# Mutating a nanobody against a DUF2267 protein

The target is a DUF2267 domain-containing protein from the Parcubacteria group, possibly just one domain of it. The nanobody's site is largely helical and mixes hydrophobic side chains with acidic ones.

Target sequence: MDKELIRKALGANIVEELGLGILPEEQKINMLAAVTELIGVRLMARVHEALPEGDREAFVKSVEGGSPETLFPWLKERGVDFDQLLLEEIAKAKEDLKKRAQAVK

Starting nanobody: QVQLVESGGGLVQAGGSLRLSCAASGRTGINYIMGWFRQAPGKERESVAAINLFLGAEHYADSVKGRFTISRDNSKNTVYLQMNSLKPEDTAVYYCAAGRMRGGLFSGSIDYWGQGTQVTVSS

Structure prediction before any mutation:
Amino acid sequence: MDKELIRKALGANIVEELGLGILPEEQKINMLAAVTELIGVRLMARVHEALPEGDREAFVKSVEGGSPETLFPWLKERGVDFDQLLLEEIAKAKEDLKKRAQAVK
Amino acid sequence: QVQLVESGGGLVQAGGSLRLSCAASGRTGINYIMGWFRQAPGKERESVAAINLFLGAEHYADSVKGRFTISRDNSKNTVYLQMNSLKPEDTAVYYCAAGRMRGGLFSGSIDYWGQGTQVTVSS
């Protein structure tokens, strides 16, 4: 999935689905950043579990100090379907936000 | 521990462009979110743009969409803010910020702030 599709999937679509279009600009950007953070953390965990055990330490080190450009080819070589995992985590995060927003109301 | 150093601020006429740089020192990986905030005199500090380094996702305040672009240099610990079509309303001190991803709804804590760089847009 390219960066433009990721940006659209994490951007206005979530705002519209949650009815947050009336929020001040700062609140919208902060919420989108927080949702993206949640997706990122969950996806890191999913990738870790999908990797062979022998590759997991290298993955953790790459995340904490490596280049993003070398990481994604490395994952593909090890059979990790990053795009599918990302789409699943986006959908989960959208659902979690809907539940949390309803519970706070 | 991370230190953030901004550069690239200055005085520019309305309609002009500036490029801000934020050099991060210390241990920063792709498990960070980095971004830019600004504060005009007498106003609260507001988010301008953010980038999730793992996903590469970019977020912008509505007031700057289409005019500002956040980016990173993958070979360096540097994040940029390209500011085009500048308006007097963009006048502020701009701060680079970084936070390690921790997960959780409505999180997004900031661990590190830069010293700020002044941007002044004359009419």
């Amino acid at each position: 999935m390219d960066k433009e599709l990721i940006r659209k999937a994490l951007g206005a679509n979530i705002v519209e689905e949650l009815g947050l279009g009336i929020l001040p600009e700062e609140q919208k950007i902060n919420m989108l950043a927080a949702v993206t953070e949640l997706i990122g953390v969950r996806l890191m965990a999913r990738v870790h579990e999908a990797l062979p055990e022998g590759d997991r330490e290298a993955f953790v080190k790459s995340v904490e100090g490596g280049s993003p450009e070398t990481l994604f080819p490395w994952l593909k070589e090890r059979g990790v379907d990053f795009d599918q995992l990302l789409l699943e985590e986006i959908a989960k995060a959208k659902e979690d936000l809907k539940k949390r927003a309803q519970a706070v109301k | 521990q991370v230190q953030l150093v901004e550069s690239g601020g200055g005085l520019v006429q309305a309609g002009g462009s500036l490029r801000l740089s934020c050099a991060a020192s210390g241990r920063t990986g792709i498990n960070y979110i980095m971004g830019w905030f600004r504060q005009a005199p007498g106003k609260e500090r507001e988010s301008v743009a953010a980038i999730n380094l793992f996903l590469g996702a970019e977020h912008y305040a509505d007031s700057v969409k289409g005019r500002f672009t956040i980016s990173r240099d993958n070979s360096k610990n540097t994040v940029y803010l390209q500011m085009n079509s500048l308006k007097p309303e963009d006048t502020a001190v701009y701060y680079c910020a970084a936070g390690r991803m921790r997960g959780g709804l409505f999180s997004g804590s900031i661990d590190y702030w830069g010293q700020g760089t002044q941007v002044t847009v004359s009419s």

Every structure and every effect on binding here is computed, not measured. Numbering runs sequentially along each chain and follows no antibody scheme.

At the start, the binder's CDR1 loop lies against target M44, V63 and P68. CDR2 covers target T36 and a hydrophobic patch around L43, while CDR3 gathers around target E37. Each round mutates the incumbent, the best design so far.

## Round 1: N31F

What does N31F do to predicted affinity for the target?

Result: It reduces it sharply. Binder N31, in CDR1, rests against target M44 and V63. Phenylalanine might seem to suit those hydrophobic neighbours, but the variant has no reliable placement on the target. The ring may be too bulky here.

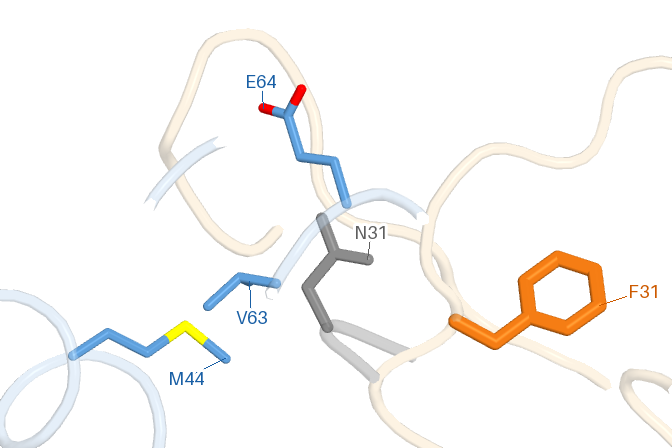
N31F overlaid on the incumbent's pose, with the old side chain gray, the new one orange and target M44, V63 and E64 blue. Dashes in these pictures mark polar contacts in a single prediction; a bond that most other predictions lack is treated as absent in the text.

## Round 2: I30F

Would I30F be expected to give a better binder than the incumbent?

Result: No, a far worse one is predicted. Binder I30, also in CDR1, makes a backbone-to-backbone hydrogen bond with target V63 and touches V63 and P68. With phenylalanine, the docking becomes uncertain. A rigid ring may fit poorly where the two backbones come so close.

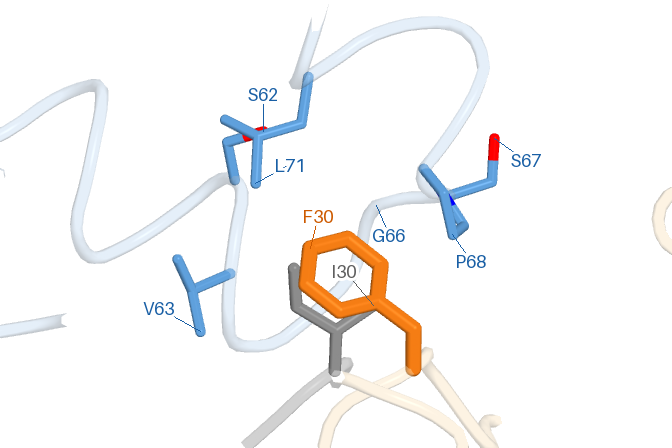
I30F beside target V63, P68 and L71.

## Round 3: G103I

Is predicted binding preserved in the G103I variant?

Result: No, it is reduced. The backbone of binder G103, in CDR3, hydrogen-bonds to target E37, and the isoleucine variant finds no dependable pose. Glycine allows turns that branched residues resist, so the loop may need it to present that bond.

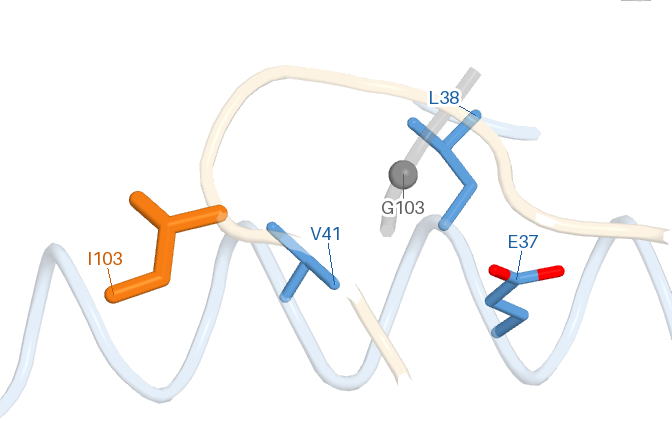
G103I overlaid on the incumbent's pose, near target E37, L38 and V41.

## Round 4: N52S

How does N52S change the computed affinity?

Result: It lowers it greatly. Binder N52, in CDR2, sits against target T36. Serine stays polar but is shorter and may fail to reach, though the modelled complex is too uncertain to confirm this.

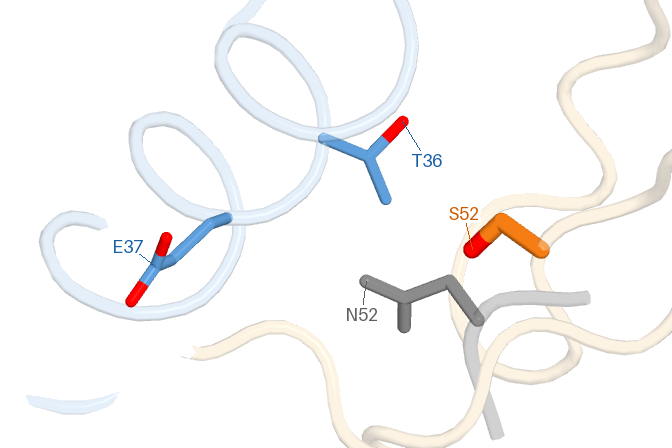
N52S beside target T36 and E37.

## Round 5: M101L

Would choosing M101L give a better predicted binder?

Result: No, a much worse one. Binder M101, in CDR3, lies along target E37 and M44, whereas the leucine variant cannot be placed with confidence. Both residues are hydrophobic, which suggests that methionine's reach and unbranched shape matter.

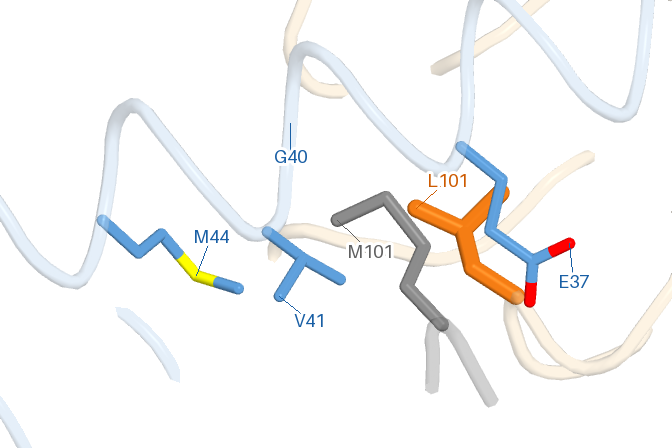
M101L beside target E37, V41 and M44.

## Round 6: F54A

Does modelled binding hold up with F54A?

Result: No, it falls steeply. Binder F54, in CDR2, nestles among target G40, L43, M44, F72 and F82. Alanine leaves only a methyl group, and no convincing pose remains. The ring probably anchors the binder by burying this hydrophobic patch.

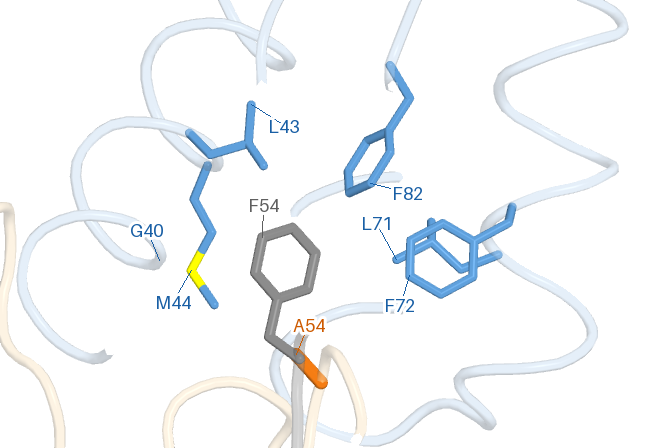
F54A overlaid on the incumbent's pose, among target L43, M44, F72 and F82.

## Round 7: I30M

What does I30M do to predicted affinity?

Result: It raises it, and this variant replaces the starting design as incumbent. Binder M30 keeps isoleucine's backbone bond to target V63 and its contacts with V63 and P68, and also reaches target S67 and L71. A long, flexible side chain seems able to follow this surface in a way phenylalanine cannot.

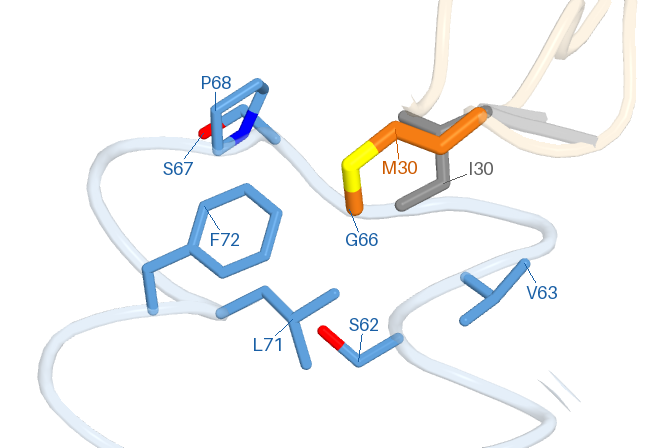
I30M beside target V63, S67, P68 and L71.

## Round 8: L105I

Would adding L105I be expected to give a better binder?

Result: No, a worse one is predicted. Either residue at this CDR3 position touches target R100, and in the variant binder N52 even gains a hydrogen bond to the backbone of target T36. The contacts do not explain the decline.

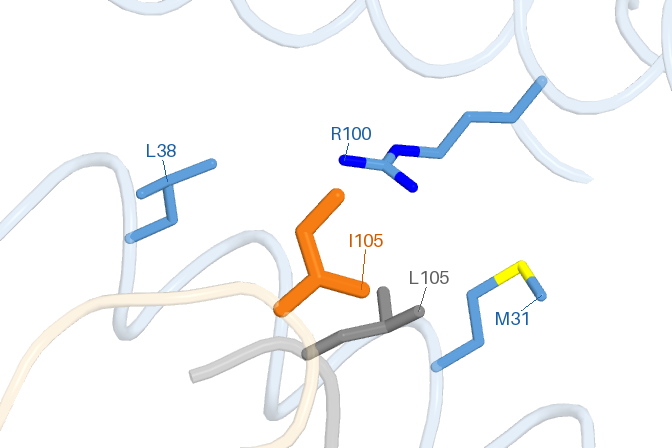
L105I beside target M31, L38 and R100.

## Round 9: M30S

Is computed binding preserved with M30S?

Result: No, it is greatly reduced. Binder M30 touches target V63, S67, P68 and L71, while the serine variant has no trustworthy pose. Serine could in principle make the same backbone bond, so the loss probably reflects missing hydrophobic packing.

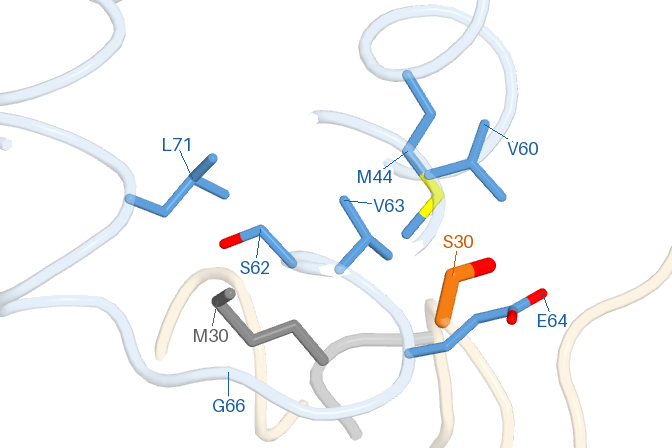
M30S overlaid on the incumbent's pose, near target V63, G66 and L71.

## Round 10: N31F

With M30 in the binder, what does N31F do to predicted affinity?

Result: It again reduces it sharply. Binder N31 now touches target E64 as well as M44 and V63, and phenylalanine once more leaves the placement unresolved. Failure in both backgrounds suggests that the position itself is a poor home for a large ring.

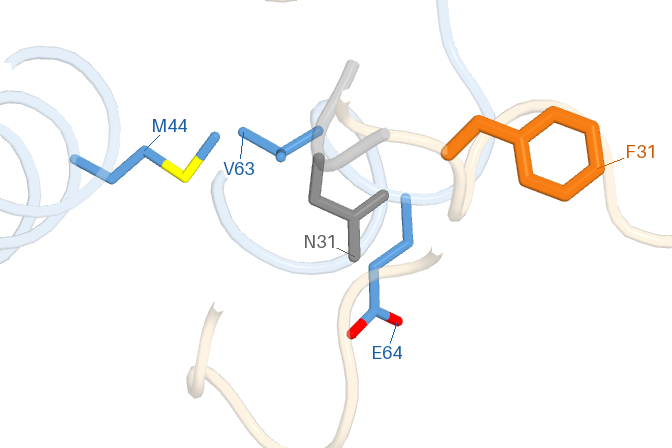
N31F overlaid on the incumbent's pose, near target M44, V63 and E64.

## Round 11: G99R

Would G99R give a better predicted binder than the incumbent?

Result: Yes, a better one, so the incumbent becomes I30M/G99R. Binder G99, in CDR3, has no consistent contact with the target, but R99 forms a salt bridge with target E37. Giving that glutamate a positive partner probably outweighs the contact lost between binder F106 and target M31.

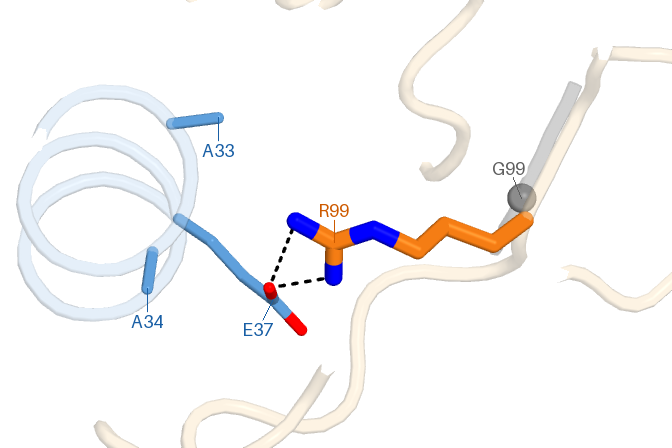
G99R beside target A33, A34 and E37.

## Round 12: L105I

Is predicted binding preserved when L105I joins I30M/G99R?

Result: Yes, essentially preserved, and the incumbent stays. Binder L105 now packs against target V35, L38, L97 and R100, whereas isoleucine only grazes A34, L38 and R100. The contacts do not show why the thinner packing is tolerated. Compared with round 8, this shows that a mutation's effect can depend on its background.

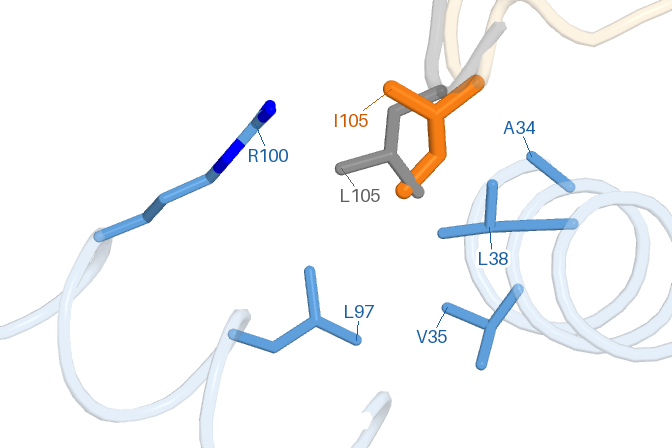
L105I among target A34, V35, L38, L97 and R100.

## Round 13: F106W

What does F106W do to modelled affinity?

Result: It leaves it about the same, and the mutation is not kept. Binder F106, in CDR3, just brushes target R100. The larger tryptophan settles against target M31, but binder L105 loses its contact with target L38. The gain and the loss may cancel.

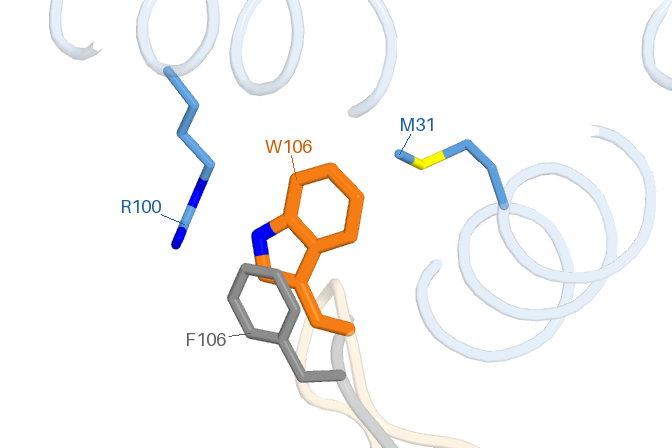
F106W beside target M31 and R100.

## Round 14: N52I

Would N52I be expected to make a better binder?

Result: No, a worse one is predicted. Binder N52 hydrogen-bonds to the backbone of target T36, and isoleucine offers only packing against that residue. Binder L55 also loses touch with target I39, and binder D62 and S63 lose their backbone hydrogen bonds to target E25. Together with N52S, this suggests that the position needs both asparagine's polarity and its length.

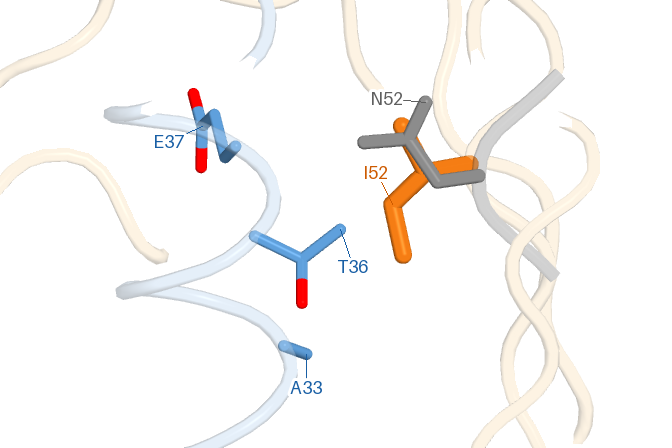
N52I beside target A33, T36 and E37.

## Round 15: L105F

Does computed binding hold up in the L105F variant?

Result: Yes, it is essentially unchanged, and leucine stays. Binder F105 meets the same target residues as L105: V35, L38, L97 and R100. This patch appears to have room for a ring without rewarding the extra bulk.

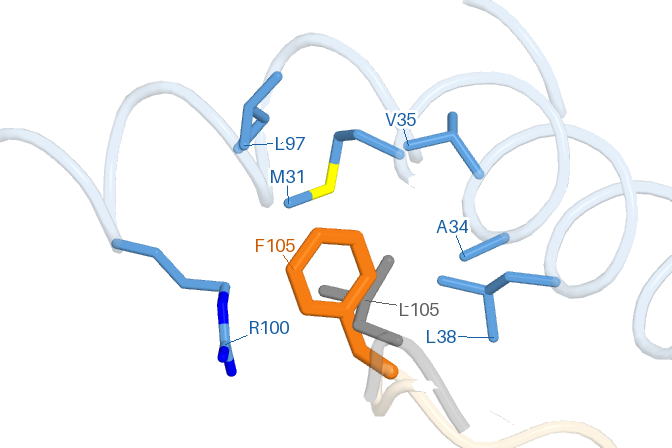
L105F among target V35, L38, L97 and R100.

## Round 16: A57G

What does A57G do to predicted affinity?

Result: It reduces it. Binder A57, in CDR2, makes only glancing contact with target T36, and glycine lightly touches target L10 and T36. Such faint contacts explain little. Glycine may loosen the loop that carries binder N52, F54 and L55.

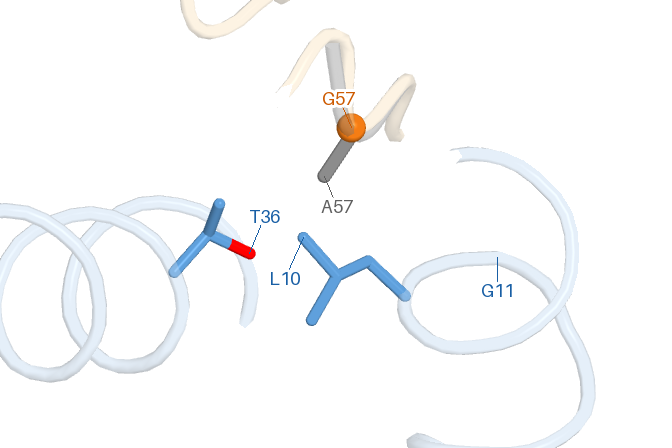
A57G beside target L10, G11 and T36.

## The I30M/G99R design

The best design overall is I30M/G99R. It is predicted to bind far better than the starting nanobody, and its interface is modelled with confidence.

Final sequence: QVQLVESGGGLVQAGGSLRLSCAASGRTGMNYIMGWFRQAPGKERESVAAINLFLGAEHYADSVKGRFTISRDNSKNTVYLQMNSLKPEDTAVYYCAARRMRGGLFSGSIDYWGQGTQVTVSS

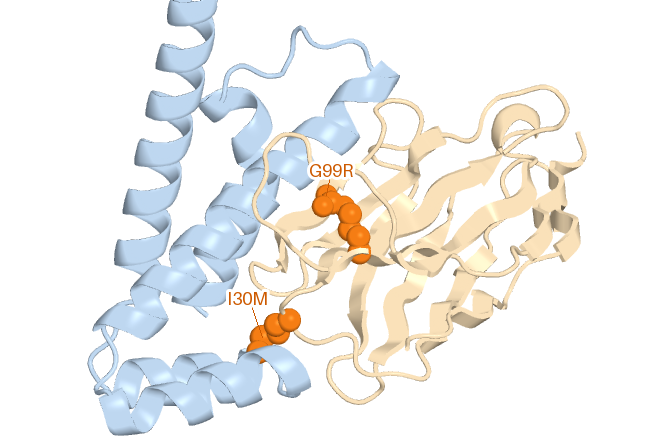
The whole final complex, with the target pale blue, the binder pale orange and the I30M/G99R side chains as orange spheres.

## What this target wants from a binder

The predictions favor hydrophobic side chains of particular shapes. Binder F54 supplies a ring for the patch around target L43, M44, F72 and F82. Flexible methionines suit binder position 30, against target V63, P68 and L71, and position 101, against target V41 and M44. Binder position 105 is more forgiving in the final background, where leucine, isoleucine and phenylalanine fare alike, and position 106 accepts phenylalanine or tryptophan.

Among polar contacts, the predictions favor surrounding target E37 with a salt bridge from binder R99 and backbone hydrogen bonds from binder R102 and G103. They also favor asparagine at binder position 52, bonded to the backbone of target T36. Binder L55 and H59 and the framework residues S47, D62, S63 and N74 add further contacts, though no round mutates them.

The changes to avoid, as predicted, are phenylalanine at binder positions 30 or 31, small residues at 30 or 54, serine or isoleucine at 52, and leucine at 101. Loop shape may matter as well, since the predictions favor keeping glycine at binder position 103 and alanine at 57.